# A nanobody against a surface-adhesin E family protein

The starting design was a 121-residue nanobody that met its target, a surface-adhesin E family protein from Crenobacter sp. SG2303, mainly through its CDR1 and CDR3 loops. All structures and binding effects were computed, not measured.

Target sequence: MKTWYLIALATVAAPALASPSHWQTAGKTNNGNIVQVDSANMSSDGDVIHARLRVEYKPPVTVGKIGLVSSMHIDAAFRCRTMETSARQLVMYHDERKNDVALREDLPPDGFGQEPDGSIGDIALHYLCRGYATP

Starting nanobody: QVQLVESGGRLVQTGGSLRLSCAASGDINSDYLIGWFRQAPGKEREFVAAIPWSGGRTYYADSVAGRFTISRDNAKNTVALQMNSLKPEDTAIYYCAAMFRYFNRARTEYWGQGTQVTVSS

This is the structural model for those sequences.
Amino acid sequence: MKTWYLIALATVAAPALASPSHWQTAGKTNNGNIVQVDSANMSSDGDVIHARLRVEYKPPVTVGKIGLVSSMHIDAAFRCRTMETSARQLVMYHDERKNDVALREDLPPDGFGQEPDGSIGDIALHYLCRGYATP
Amino acid sequence: QVQLVESGGRLVQTGGSLRLSCAASGDINSDYLIGWFRQAPGKEREFVAAIPWSGGRTYYADSVAGRFTISRDNAKNTVALQMNSLKPEDTAIYYCAAMFRYFNRARTEYWGQGTQVTVSS
Repeated sequence: MKTWYLIALATVAAPALASPSHWQTAGKTNNGNIVQVDSANMSSDGDVIHARLRVEYKPPVTVGKIGLVSSMHIDAAFRCRTMETSARQLVMYHDERKNDVALREDLPPDGFGQEPDGSIGDIALHYLCRGYATP
Repeated sequence: QVQLVESGGRLVQTGGSLRLSCAASGDINSDYLIGWFRQAPGKEREFVAAIPWSGGRTYYADSVAGRFTISRDNAKNTVALQMNSLKPEDTAIYYCAAMFRYFNRARTEYWGQGTQVTVSS
């Protein structure tokens, strides 16, 4: 009994590839820093949106011993019913284009908190929650 | 680099007033809060007051609210703490601090050397 076998290409599951970022401008802070939201990497659970923010510093800022920071990414939750935020992780970049990371920090789960008017979180909440209607 | 230099600490009587000043120089910008912490002997350093470097909403510890006022003088690159109705429990070393704001948090990145305030009975 001759068995003809095809070489089965083992579909090695590639590492989970994140969708390419798609930065949408949400606004600017009072000092001119650009706030963006990654529209390609969002999810929601009820009135809570999970998203990544990007802050572009204009000009780059010195952050103590961390040094010069040109941009930052923030992974956070945004509760639209209460207009509150909860940060999960941040990454500060010396140069994002070179993936030159200045700091990566997981943030302790502190629960949801209010954002001052015109803050990074306030701008992001208004952008992300603009379609939300309280029942 | 940011340098913070406090001045104005001295001995005052209970019920008196005192104005502290903090001169800031270097790479400080609108992403910072600047303000004051204090440390009494044998106690942890505690928050007192803060103001955005660009001006705006001020923040106070409950223990000083209504008695202390923080303000910024843009022309002099200084932040001042006006302390009224001083009590013996206000006796501490007062430190100027610059706190980088990010999202809903702030990190203290720079400290001054401190100035002694003593409130006598």

Numbering is sequential along each chain. In the binder's CDR3, F100 lay against target Y57, V61, V63 and M92, and Y102 against target M72 and L90. Binder F103 occupied a largely hydrophobic pocket that included target L53, I74, F78, A87 and I120. Binder R105 and R107 formed salt bridges with target D110 and E105, respectively. In CDR1, D31 hydrogen-bonded to target N31 and N33.

Each step was compared with the reference, meaning the best design so far.

## Step 1: R107L

Applied to the starting design, R107L was predicted to be detrimental to binding. The arginine had paired with target E105, whereas leucine only grazed target V63 and I66. A salt bridge was apparently given up for too little hydrophobic burial, and R107 was kept.

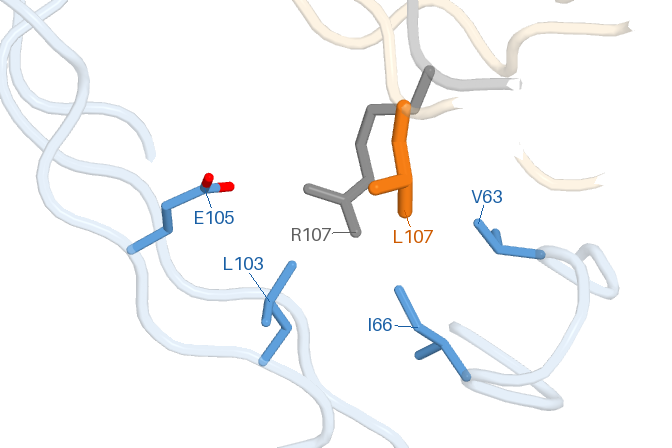
R107L beside target V63, I66 and E105, with the old side chain gray, the new one orange and target residues blue. The close-ups each come from a single predicted structure, whose polar contacts are dashed; the text goes by what most predictions agree on, which may be fewer bonds.

## Step 2: Y59W, F100T and F103H

Together, Y59W, F100T and F103H greatly decreased the predicted affinity. The variant could not be placed reliably, so its contacts were unknown. Binder Y59 had only brushed target P116, but both phenylalanines had covered hydrophobic surface. Threonine and histidine are smaller and more polar, which plausibly suited those patches poorly, although no mutation was isolated. The reference stayed.

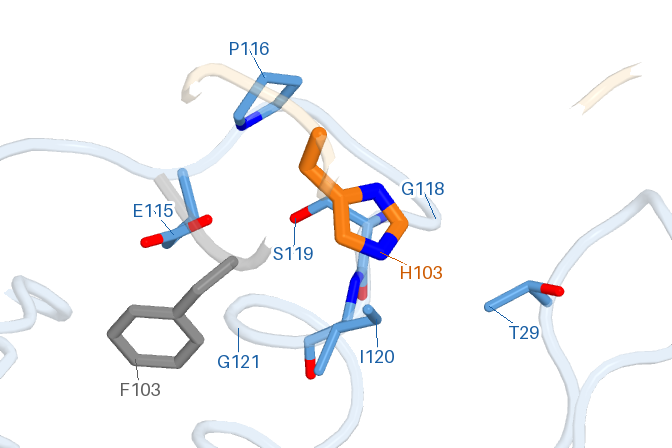
F103H near target E115, I120 and G121, with the variant laid onto the reference pose.

## Step 3: R105K

R105K was predicted to leave binding about unchanged. Lysine preserved the salt bridge to target D110 but lost arginine's packing against target L107 and its hydrogen bond to the P108 backbone. This suggested that the positive charge supplied much of the position's value. R105 remained.

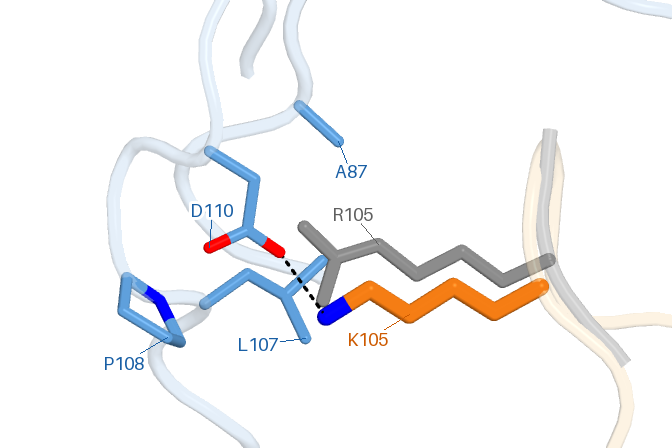
R105K among target A87, L107, P108 and D110.

## Step 4: F100P

On its own, F100P was predicted to be highly detrimental to binding. Phenylalanine had rested on target Y57, V61, V63 and M92, and with proline no dependable pose emerged. Proline has little reach, restricts the backbone and lacks an amide hydrogen, so lost packing, a distorted CDR3 or both could have been responsible. The mutation was discarded.

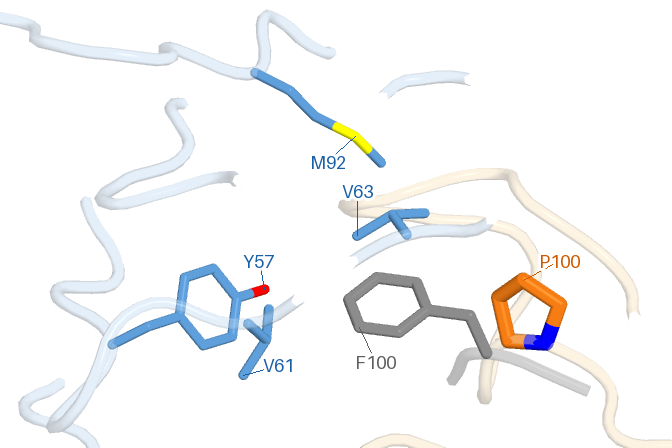
F100P laid onto the reference pose, with target Y57, V61, V63 and M92.

## Step 5: F103I

The F103I change did not appreciably alter the modelled affinity. Isoleucine still touched target I74, T85 and G121 but lost the rest of the pocket. Next door, binder N104 gained hydrogen bonds to the target T85 backbone and, through its own backbone, to target E115. These may have offset the reduced packing. The mutation was not carried forward.

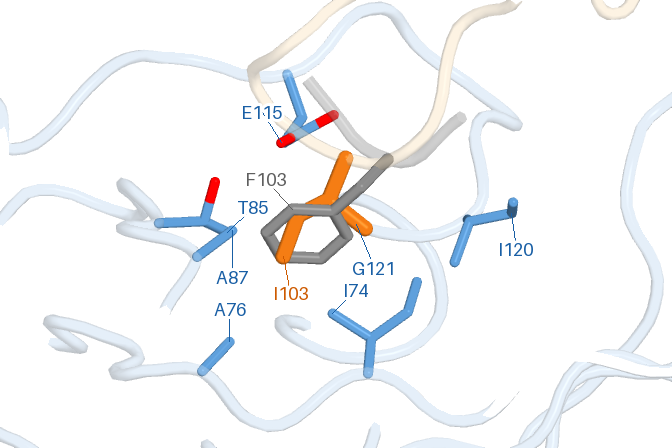
F103I among target I74, T85, A87, I120 and G121.

## Step 6: Y59M and Y102I

In the computational screen, Y59M with Y102I left predicted binding much as it was. Methionine made no lasting contact, while isoleucine packed against target M72 and L90 as tyrosine had. Elsewhere there were gains and losses: binder R101 met target P116, for example, while binder F100 left target Y57. An aliphatic side chain thus seemed able to stand in for the ring at binder position 102. Neither mutation was kept.

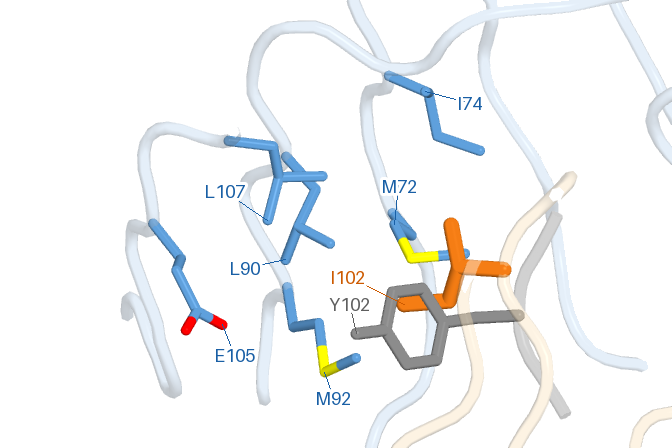
Y102I facing target M72, I74, L90 and M92.

## Step 7: D31S and Y59K

D31S and Y59K were together predicted to be neutral for binding. Aspartate had hydrogen-bonded to target N31 and N33 and leaned on target Y57; serine hardly reached them, and lysine found no steady partner. Binder N104 gained a hydrogen bond to the target T85 backbone. Either that compensated, or the aspartate's bonds were worth little, as often happens where water competes. The reference was unchanged.

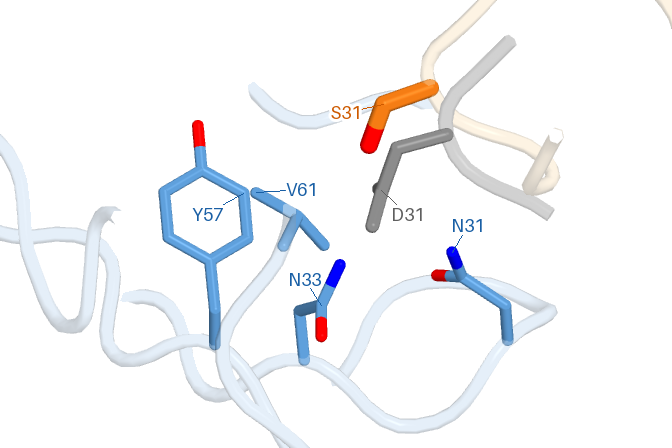
D31S near target N31, N33 and Y57.

## Step 8: F103L

Within the binder, F103L increased the predicted affinity. Leucine packed against target I74, A87 and I120, a subset of phenylalanine's partners. Binder N104 settled against target G113 and used its backbone to hydrogen-bond to target E115.

A smaller side chain may have let the loop sit more comfortably. Yet isoleucine, of the same size, had also gained the E115 bond without benefit, so shape probably mattered too: leucine branches farther from the backbone. This variant became the reference.

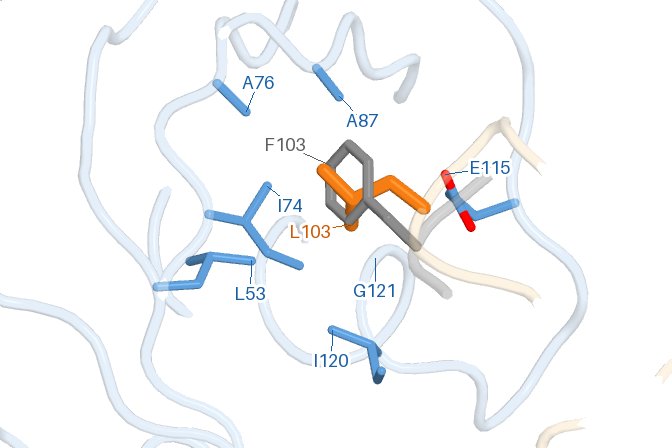
F103L among target L53, I74, A87, E115 and I120.

## Step 9: Y59V

Y59V was predicted to leave binding essentially unchanged. Tyrosine had only skimmed target P116, and valine had no persistent contact, so there seemed to be little to lose at this edge of the interface. Y59 stayed.

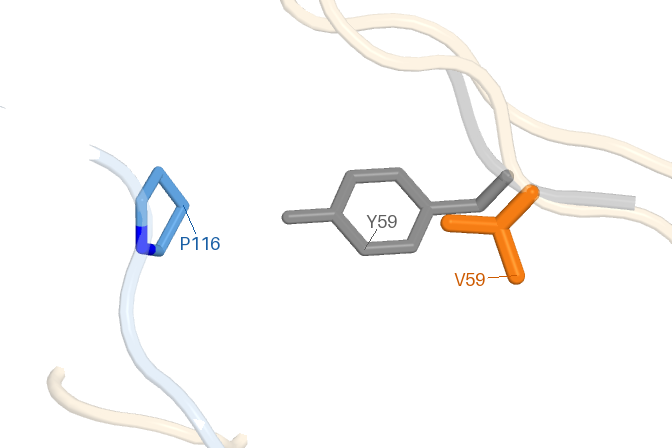
Y59V near target P116.

## Step 10: N29S, G55D and E109L

Applied together, N29S, G55D and E109L were predicted to be beneficial for binding. Binder S29 only grazed target V61, and D55, like the glycine before it, had no steady contact. Leucine lay against target V63 and G64, as glutamate had, and a nonpolar side chain plausibly suited that surface better than a carboxylate.

Binder S54 also gained a hydrogen bond to target N31, and binder S30 now bonded to that residue through its backbone. Binder Y59 closed onto target P116, while binder Y110 lost its bond to the target G64 backbone. No mutation could be credited alone, and all three entered the reference.

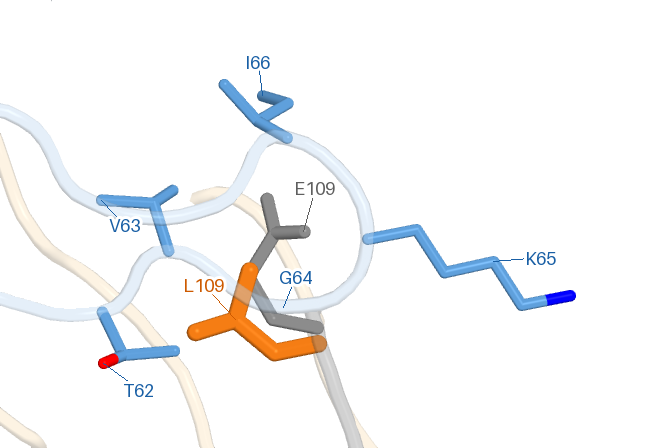
E109L beside target V63, G64 and I66.

## Step 11: F100Y, Y102M and R105W

Combining F100Y, Y102M and R105W sharply decreased the computed affinity. The new tyrosine hydrogen-bonded to target Y57, methionine reached target I74 and I120 besides M72 and L90, and tryptophan spread over target residues including I66, L90 and M92. However, the pose shifted. Arginine's salt bridge to target D110 and its bonds to the target backbone vanished, as did CDR1's bonds to target N31 and N33. The new packing apparently could not repay these losses, and the variant was dropped.

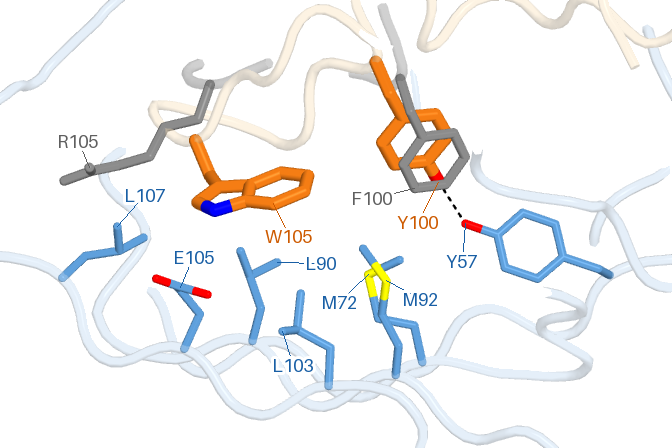
R105W and F100Y with target Y57, M72, L90, M92 and L107.

## Step 12: R101L and Y102S

R101L with Y102S was predicted to weaken binding severely. In the reference, binder R101 formed a salt bridge with target E115 and rested on P116, while binder Y102 covered target M72 and L90. The variant had no reliable pose. Removing a charge pair and a hydrophobic contact at once was a likely cause, though their shares could not be separated. The reference stood.

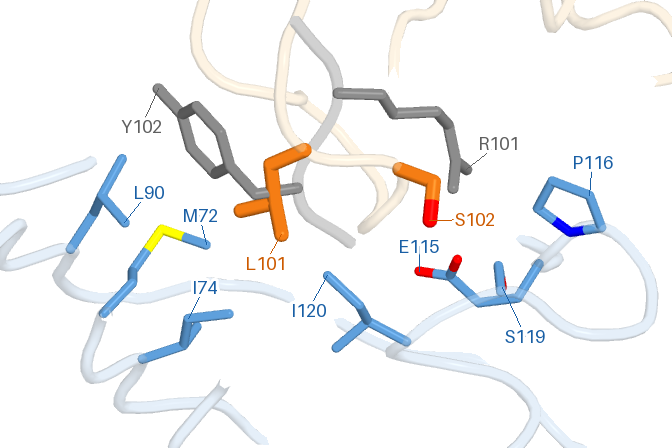
Y102S and R101L with target M72, L90, E115 and P116.

## Step 13: Y32W, F100M and Y102D

Y32W, F100M and Y102D were jointly predicted to be very detrimental to binding. Tryptophan lost tyrosine's hydrogen bond to the target T62 backbone. Methionine touched target M72 and M92 but not Y57, V61 or V63. Aspartate gave up the packing on target M72 and L90 and brought a negative charge close to target E105, probably causing repulsion. Binder D31 also lost its bonds to target N31 and N33. None of the mutations was retained.

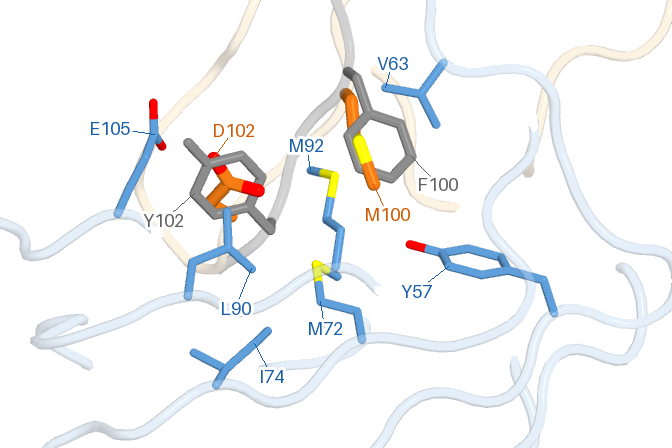
F100M and Y102D with target Y57, M72, L90, M92 and E105.

## Step 14: N104H

The N104H change made little difference to the predicted affinity. Histidine lost asparagine's hydrogen bonds to the target backbone at T85 and G111, but kept the packing on target G113 and the bond from its own backbone to target E115. The lost bonds therefore appeared dispensable. N104 remained in the reference.

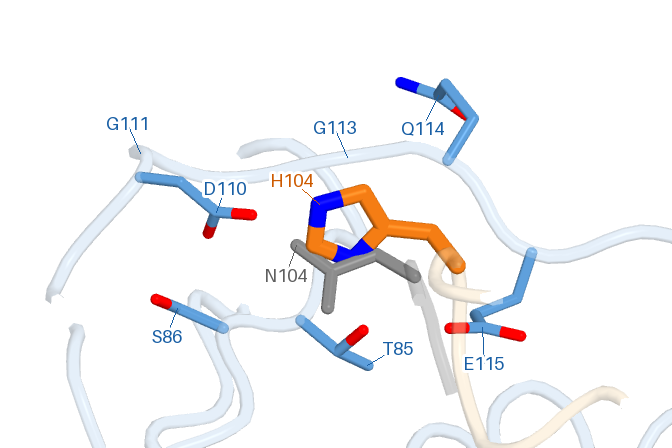
N104H near target T85, G111, G113 and E115.

## Step 15: P52A and S54G

P52A with S54G was predicted to strengthen binding. Neither proline nor alanine at binder position 52 had a steady target contact, and glycine gave up serine's hydrogen bond to target N31. Binder D55 gained a hydrogen bond to target N30, while binder N104 lost its bond to the target T85 backbone. These contacts did not clearly explain the gain, although a more flexible CDR2 may have found a better fit. Both mutations joined the reference.

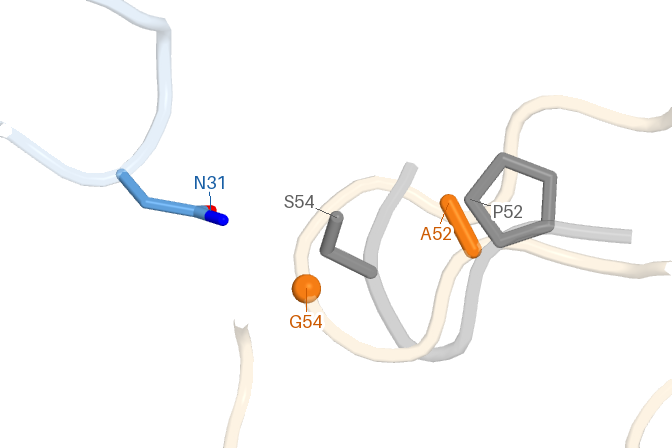
S54G and P52A near target N31.

## Step 16: S30P, D31Y and Y102N

Applied to that reference, S30P, D31Y and Y102N were predicted to harm binding greatly. No trustworthy pose was obtained, leaving only the old contacts as a guide. Proline may have disrupted the bond from the binder backbone to target N31, and tyrosine may have been too bulky beside target N31 and N33. Asparagine put a polar group where tyrosine had covered target M72, L90 and M92. The variant was set aside.

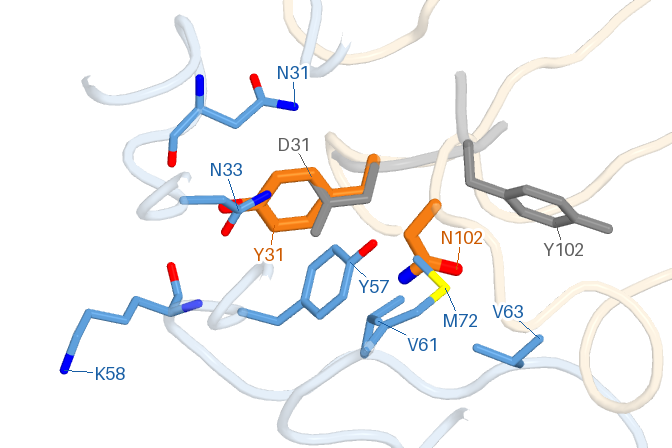
D31Y and Y102N laid onto the reference pose, with target N31, N33, Y57 and M72.

## The resulting design

The best design came from step 15 and carried N29S, P52A, S54G, G55D, F103L and E109L. It was predicted to bind far better than the start, with moderate confidence in the modelled interface.

Final sequence: QVQLVESGGRLVQTGGSLRLSCAASGDISSDYLIGWFRQAPGKEREFVAAIAWGDGRTYYADSVAGRFTISRDNAKNTVALQMNSLKPEDTAIYYCAAMFRYLNRARTLYWGQGTQVTVSS

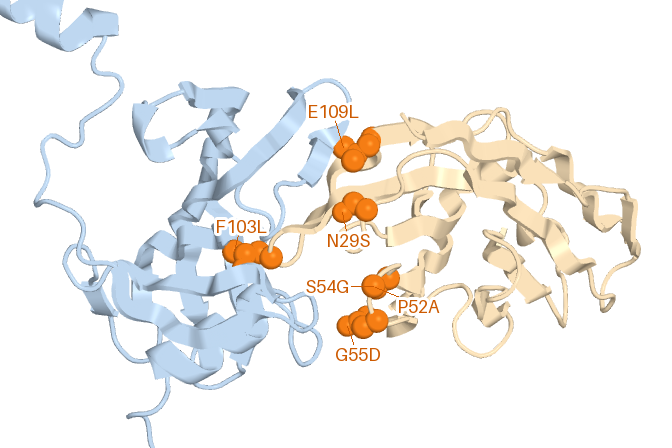
The final complex, with the target pale blue, the binder pale orange and side chains that differ from the start as orange spheres.

## What this target wants from a binder

The predictions favored a hydrophobic CDR3 core. That meant phenylalanine at binder position 100 against target Y57, V61, V63 and M92; tyrosine at 102, with isoleucine tolerated, against target M72 and L90; and leucine at 103 against target I74, A87 and I120. Around this core they favored positive charges, with binder R101, R105 and R107 facing target E115, D110 and E105, respectively. Lysine served about equally well at 105.

Leucine at binder position 109 and small residues at 52 and 54 belonged to favored combinations but were not tested alone. Binder positions 59 and 104 tolerated the substitutions tried outside step 2, and position 31 accepted serine.

The clearest things to avoid were proline at binder position 100 and trading the charge at 107 for leucine. Every variant that replaced F100, put a small polar or acidic residue at 102, or removed the charge at 101 or 105 was predicted to bind far worse, although most of that evidence came from combined mutations.